Side-chain swaps in a nanobody against a Toprim domain protein

The target is a Toprim domain-containing protein from the TACK group.

Target sequence: MQVSEQEILELKDFIFELNSMSNSVVVVEGKRDSNALRKLGYQGKILEFHRFGGMINFADAVVNYQRLIILFDRDRKGRTLTGKTIQLLQRRTKVDLSFKRKLRIITKGKIMFIEQLVSYESFLI

Starting nanobody, numbered sequentially along the chain: QVQLVESGGGVVQPGRSLRLSCAASGFTNFIPEMGWYRQAPGKQRELVASIRLVGSRTNYADSVKGRFTISRDNSKNTMYLQMNSLKPEDTAVYYCATRSWRSLGSPAYRHWGQGTQVTVSS

The predicted pose of the binder on its target:
Amino acid sequence: MQVSEQEILELKDFIFELNSMSNSVVVVEGKRDSNALRKLGYQGKILEFHRFGGMINFADAVVNYQRLIILFDRDRKGRTLTGKTIQLLQRRTKVDLSFKRKLRIITKGKIMFIEQLVSYESFLI
Amino acid sequence: QVQLVESGGGVVQPGRSLRLSCAASGFTNFIPEMGWYRQAPGKQRELVASIRLVGSRTNYADSVKGRFTISRDNSKNTMYLQMNSLKPEDTAVYYCATRSWRSLGSPAYRHWGQGTQVTVSS
Repeated sequence: MQVSEQEILELKDFIFELNSMSNSVVVVEGKRDSNALRKLGYQGKILEFHRFGGMINFADAVVNYQRLIILFDRDRKGRTLTGKTIQLLQRRTKVDLSFKRKLRIITKGKIMFIEQLVSYESFLI
Repeated sequence: QVQLVESGGGVVQPGRSLRLSCAASGFTNFIPEMGWYRQAPGKQRELVASIRLVGSRTNYADSVKGRFTISRDNSKNTMYLQMNSLKPEDTAVYYCATRSWRSLGSPAYRHWGQGTQVTVSS
């Protein structure tokens, strides 16, 4: 994978900003996604959607967070989960899509699945 | 070992200018945020200005807006504070500080310099 110096810099800053968020939780689809974020250096709280047994249980579990930082995959399934999350939760808590958008721009659309971020690990050391 | 070295302090008359420097070493090529703090005798240390590497976003204390300008030279890992129109109330020890890009939480400035004295007096 070809990765520019600018891309590396912006990804390090992305992780820095993500680690600086207070009263927030990052939401991913599953374990491999959370492992990828940990390998890149994210140290905050992560919730894995698949651990909740469905959208209703997920919504009930997360409504008390002030901010949900949504990092579902960019494939059809991930887009569907993102849309349902907005529909169910946008009036109850802040559904933050800004980090998802930043990540797409930084990686130039090369990443479809959050777990693919592990390919950046060696560049961030 | 991360090291921060301040320089440029001194004694000046009100209305004059000084430029502080903070050289950072022992990091890799990425320091996401650097800041200047000051502490006057008997007072708590307060933020003066900070600067992010990406986007060159800056933040200033209200008491110094319009008079002080923070900048950084990323090729040298050096931060500067241009202090214009100095007032006696700017008298303090000035400290530089940095954050690690992988550190969690605020106010997680983890590395501090030894400080440089700025004295503004007639």

All structures and effects on binding described here are computed predictions, not laboratory measurements.

1. Swapping the nanobody's arginine 99 to isoleucine and leucine 104 to glutamine gives a predicted impairment of binding. In the starting CDR3 loop, Arg99 lies against target Phe16, and Leu104 against target Asn19 and Gln43. The variant cannot be placed reliably, so neither swap can be singled out, and the starting design stays.

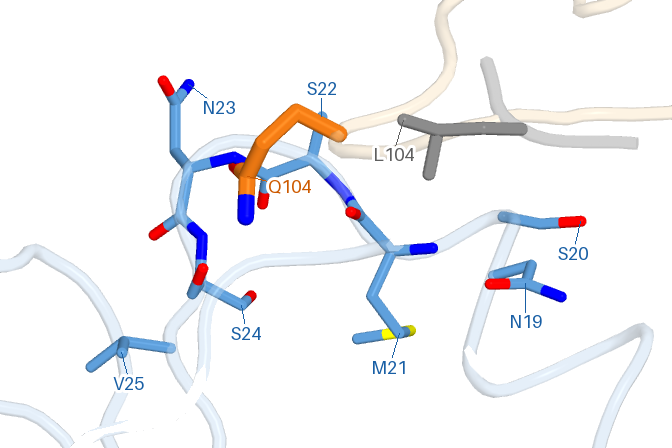
Leucine 104 (gray) to glutamine (orange), overlaid on the earlier pose near target Asn19 and Ser20 (blue). The close-ups each come from a single predicted structure, whose polar contacts are dashed; the text counts only contacts that most of the models share.

2. The variant with valine 54 to alanine and serine 100 to tyrosine is set against the starting design, and its predicted binding is inferior. Val54 in CDR2 rests on target Leu9 and Asp13, while the binder's Ser100 only grazes target Phe16. No dependable complex emerges; alanine may cover too little surface, or tyrosine may need too much room.

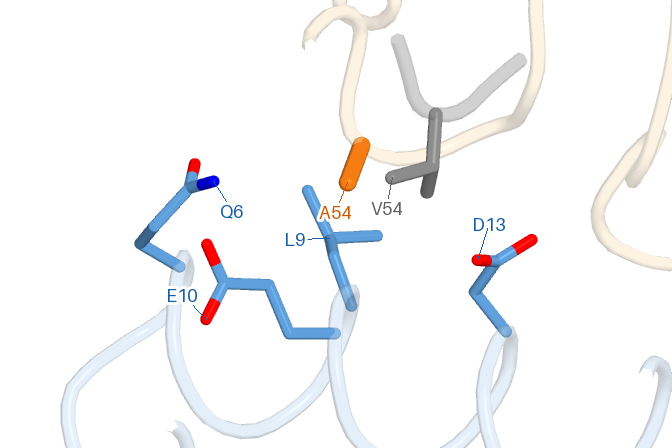
Valine 54 to alanine, beside target Leu9, Glu10 and Asp13.

3. The modeled complex suggests that swapping asparagine 29 to serine, phenylalanine 30 to serine and proline 32 to isoleucine tightens binding greatly. In CDR1, position 29 goes from brushing target Lys12 to forming a backbone hydrogen bond with it. Ser30 gives up the phenylalanine's contacts with target Leu9, Lys12 and Asp13, and binder Leu53 leaves Leu9. However, where proline met only target Phe16, Ile32 also reaches Lys12 and Asp13. Shedding a bulky ring and a rigid proline may let the loop settle better. All three swaps are carried forward.

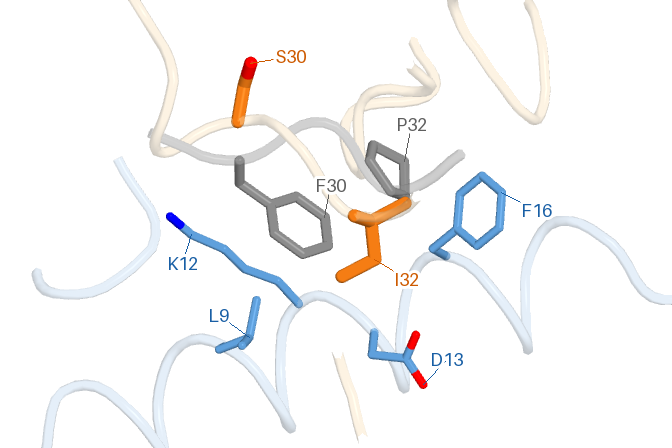
Proline 32 to isoleucine and phenylalanine 30 to serine, with target Leu9, Lys12, Asp13 and Phe16.

4. After swapping arginine 99 to isoleucine and proline 107 to asparagine, predicted affinity is higher than for the best design so far. Arg99 only skims target Phe16 in that design, whereas Ile99 sits against it, plausibly a better nonpolar partner for the ring. Binder Ser103 also meets Phe16 and Leu53 regains target Leu9, although Ile32 loses target Lys12. Position 107 makes no lasting contact either way but could affect loop shape. Both swaps are kept.

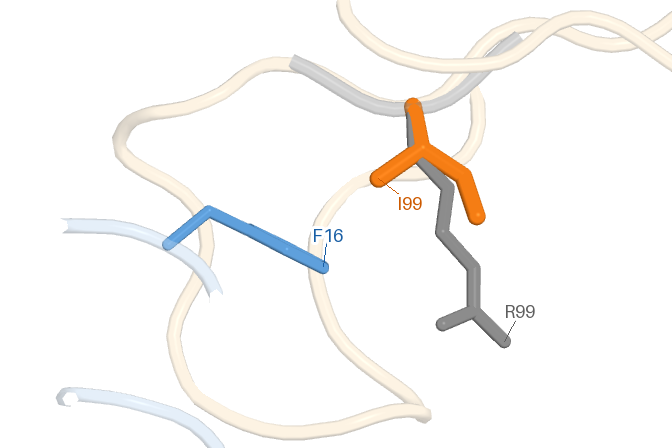
Arginine 99 to isoleucine, beside target Phe16.

5. When it comes to serine 29 to phenylalanine and isoleucine 99 to arginine, predicted binding gets worse. Phe29 keeps the backbone bond to target Lys12 and adds contact with target Ile125. Arg99 still meets target Phe16, but binder Leu53 slips off target Leu9. The charged arginine may suit this spot less than isoleucine, though its effect is not isolated.

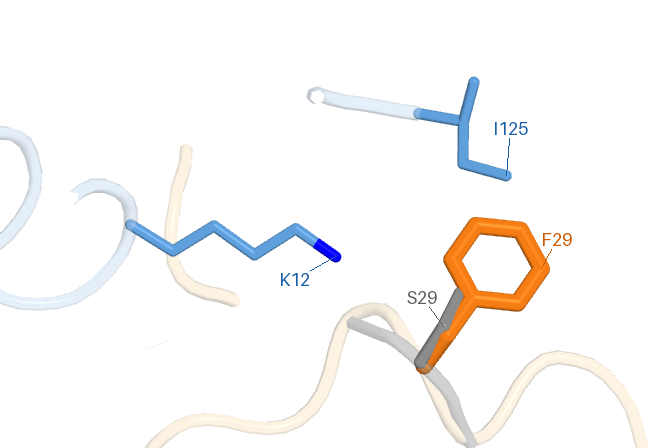
Serine 29 to phenylalanine, with target Lys12 and Ile125.

6. Swapping isoleucine 31 to glutamate and arginine 52 to tyrosine brings a large predicted impairment. Ile31 hardly reaches target Leu9, but Arg52 forms a salt bridge with target Asp13 and leans on target Phe16. The variant finds no convincing position. Tyrosine cannot replace the positive charge, and glutamate may be unwelcome near an acidic helix.

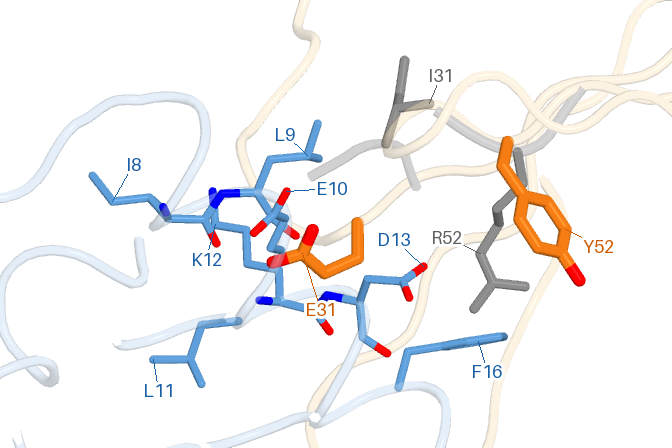
Arginine 52 to tyrosine and isoleucine 31 to glutamate, overlaid on the earlier pose with target Leu9, Asp13 and Phe16.

7. The variant with glycine 55 to asparagine, isoleucine 99 to arginine and serine 103 to glycine is set against the best design so far, and its computed binding is far inferior. Position 55 stays out of steady contact. Arg99 still meets target Phe16, but Gly103 loses it. Binder Arg57 also loses a salt bridge to target Asp13, and Leu53 leaves target Leu9. New contacts from Ile32 to target Lys12 and Glu33 to target Phe16 apparently cannot compensate.

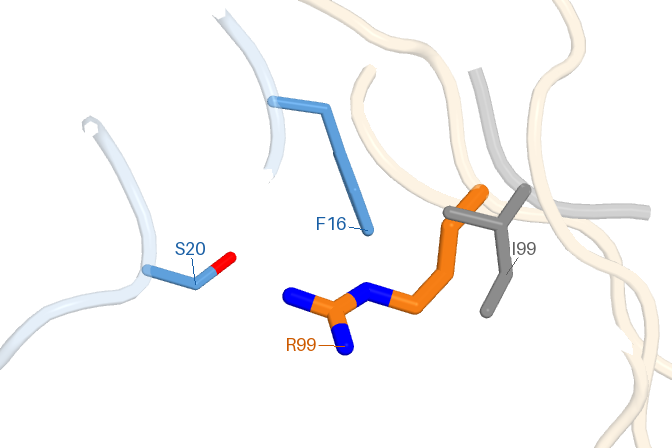
Isoleucine 99 to arginine, with target Phe16 and Ser20.

8. The modeled complex suggests that swapping serine 29 to threonine, arginine 52 to alanine and glycine 105 to glutamate loosens binding greatly. Thr29 preserves the backbone bond to target Lys12, and position 105 trades faint contacts with target Asn19 and Ser20 for one with Gln43. Ala52, short and uncharged, merely grazes target Asp13 and no longer covers Phe16. The missing salt bridge is a likely cause, although binder Leu53 and Ser103 lose their contacts too.

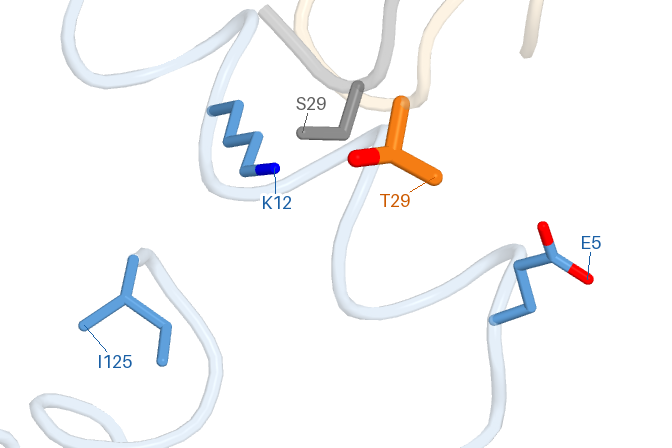
Serine 29 to threonine, with target Glu5, Lys12 and Ile125.

9. After swapping phenylalanine 27 to threonine, isoleucine 32 to glycine and serine 103 to alanine, predicted affinity is about the same. Position 27 releases target Ile125, positions 32 and 103 largely withdraw from target Phe16, and binder Leu53 and Val54 leave target Leu9. In exchange, binder Glu33 meets Phe16, while Arg52 presses against target Asp13 and gains a salt bridge to target Glu17. These gains may offset the losses. Variant 4 remains the best design so far.

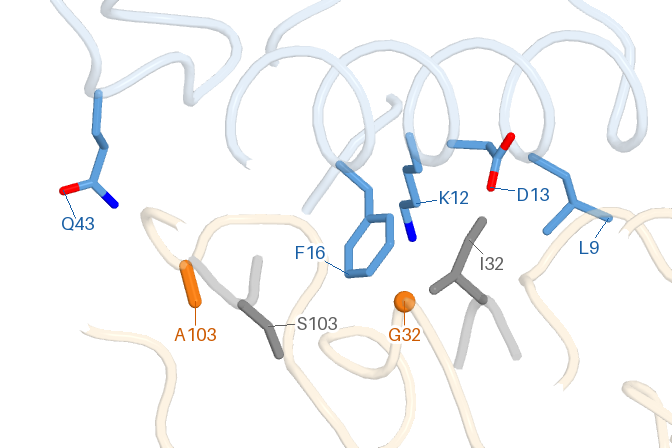
Isoleucine 32 to glycine and serine 103 to alanine, with target Lys12, Asp13, Phe16 and Gln43.

10. With isoleucine 32 to asparagine and arginine 52 to threonine, predicted binding gets much worse. Both original side chains lie against target Phe16, and the variant has no trustworthy placement. Since variant 9 tolerates glycine at position 32, suspicion falls mainly on losing the arginine's salt bridge to target Asp13.

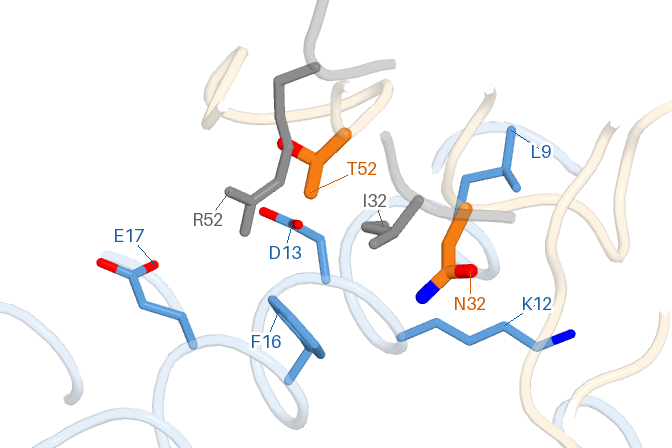
Isoleucine 32 to asparagine and arginine 52 to threonine, with target Asp13, Phe16 and Glu17.

11. For tryptophan 101 to proline and serine 103 to asparagine, the prediction is a severe impairment. Trp101 spans target Lys12, Ile15 and Leu124, and Ser103 adjoins target Phe16. The new contacts are too uncertain to read, but proline removes a broad nonpolar surface and may also distort CDR3.

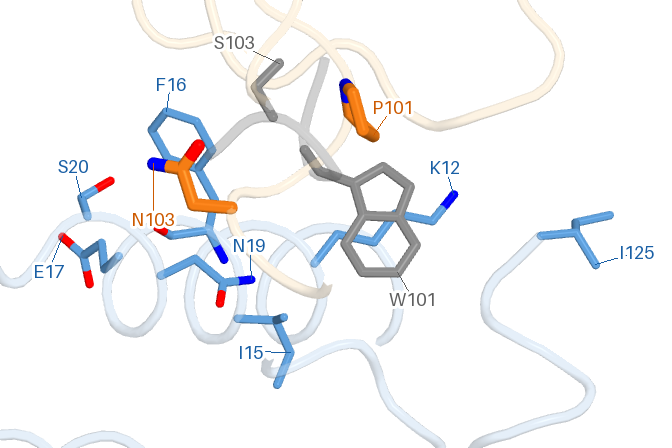
Tryptophan 101 to proline and serine 103 to asparagine, overlaid on the earlier pose with target Lys12, Ile15 and Phe16.

12. The variant with serine 29 to alanine and isoleucine 31 to tyrosine is compared with the best design so far, and its modeled binding is inferior. Ala29 retains the backbone bond to target Lys12, which needs no side-chain hydroxyl, and Tyr31 only brushes target Leu9, as isoleucine does. The contacts do not explain the decline.

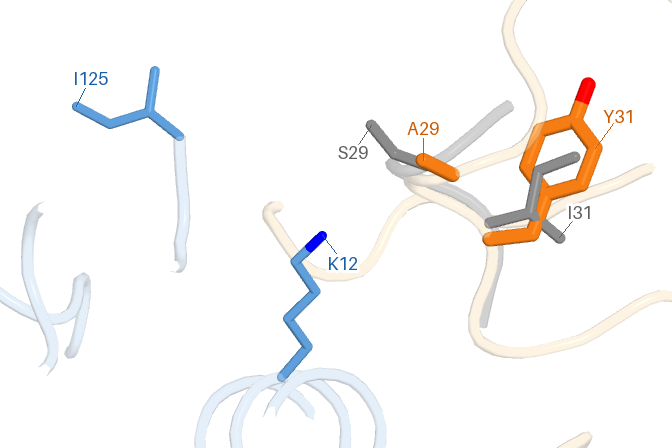
Serine 29 to alanine and isoleucine 31 to tyrosine, with target Lys12 and Ile125.

13. Modeling suggests that swapping phenylalanine 27 to proline and arginine 52 to serine loosens binding sharply. Phe27 ordinarily rests on target Ile125, and Arg52 engages target Asp13 and Phe16. No reliable arrangement is found for the variant. Variant 9 manages without the Phe27 ring, which points toward the lost arginine, though proline could also disturb CDR1.

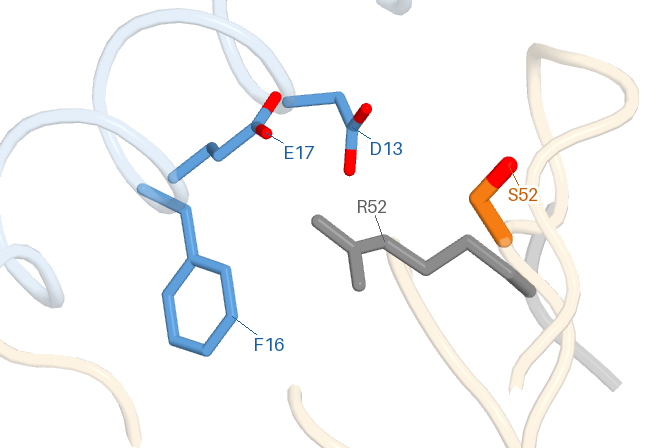
Arginine 52 to serine, with target Asp13, Phe16 and Glu17.

14. After swapping valine 54 to leucine, leucine 104 to tyrosine and glycine 105 to leucine, expected affinity is much lower. Leu54 keeps valine's contacts with target Leu9, Glu10 and Asp13. Tyr104 holds target Asn19 but loses Gln43, and Leu105 lacks glycine's light touch on target Asn19 and Ser20. Binder Leu53 and Ser103 also disengage, so the added bulk may shift both loops.

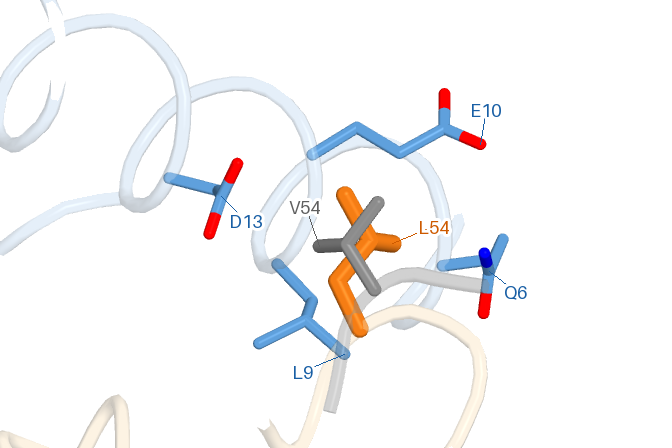
Valine 54 to leucine, beside target Leu9, Glu10 and Asp13.

15. As for isoleucine 32 to tryptophan, leucine 53 to tyrosine and valine 54 to arginine, predicted binding gets far worse. Ile32 fits against target Phe16, Leu53 against target Leu9, and Val54 against target Leu9, Glu10 and Asp13. All three replacements are larger and may crowd the helix, but the variant yields no credible complex in which to check this.

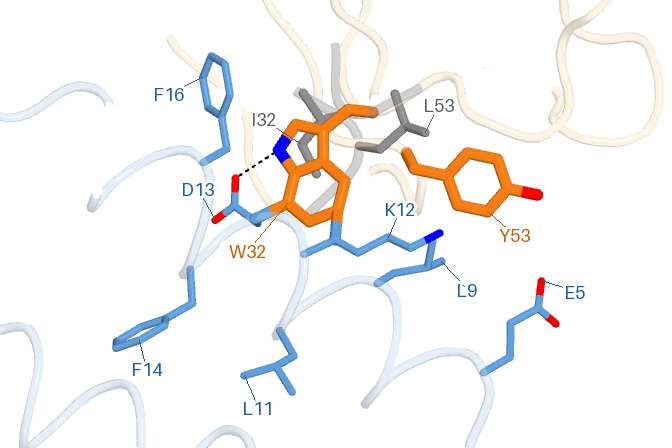
Isoleucine 32 to tryptophan and leucine 53 to tyrosine, with target Leu9, Lys12, Asp13 and Phe16.

16. Swapping isoleucine 32 to leucine and tryptophan 101 to phenylalanine gives a predicted impairment. Leu32 touches target Lys12 and Asp13 as well as Phe16, while Phe101 keeps target Lys12 and Ile15 but misses Leu124. Binder Ser30 replaces Ser29 as hydrogen-bond partner to Lys12, and binder Leu53 and Ser103 lose their contacts. The smaller ring's shorter reach may contribute to the loss.

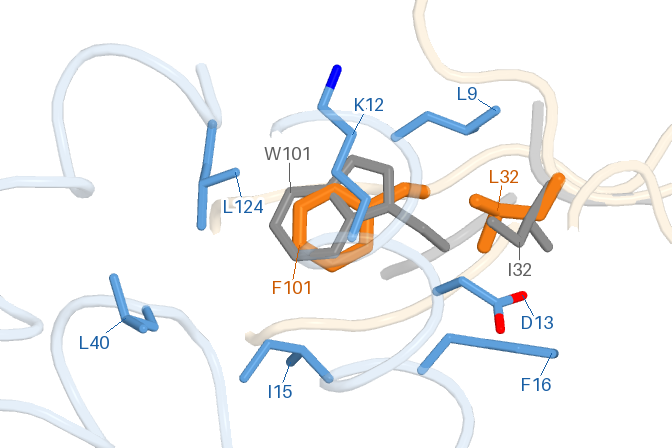
Tryptophan 101 to phenylalanine and isoleucine 32 to leucine, with target Lys12, Ile15, Phe16 and Leu124.

The best design overall is variant 4, carrying Ser29, Ser30, Ile32, Ile99 and Asn107. It is predicted to bind far better than the starting nanobody, with moderate confidence in the modeled interface.

Final sequence: QVQLVESGGGVVQPGRSLRLSCAASGFTSSIIEMGWYRQAPGKQRELVASIRLVGSRTNYADSVKGRFTISRDNSKNTMYLQMNSLKPEDTAVYYCATISWRSLGSNAYRHWGQGTQVTVSS

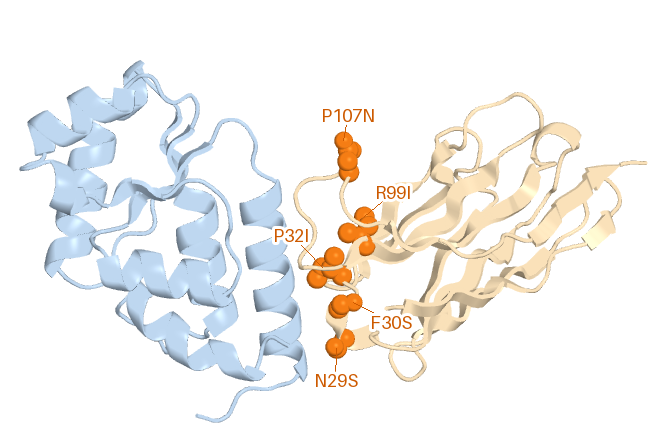
The final complex, with the target pale blue, the binder pale orange and side chains that differ from the start as orange spheres.

The predictions favor a binder that covers the target helix from Leu9 to Asn19, surrounding Phe16 with nonpolar surface and meeting Asp13 with positive charge. On the nanobody, this means arginines at 52 and 57 for the salt bridges, isoleucine at 99 against target Phe16, and a broad tryptophan at 101 across target Lys12, Ile15 and Leu124. Modest aliphatic side chains at binder positions 53, 54 and 104 cover the two ends of the site. The favored CDR1 has serines at 29 and 30, a backbone bond to target Lys12, and isoleucine at 32, although glycine there is tolerated in one combination.

The predictions disfavor replacing the binder's Arg52, shrinking Trp101, or loading positions 53, 54, 104 and 105 with bulk. Because every variant combines swaps, each of these single-position preferences remains an inference.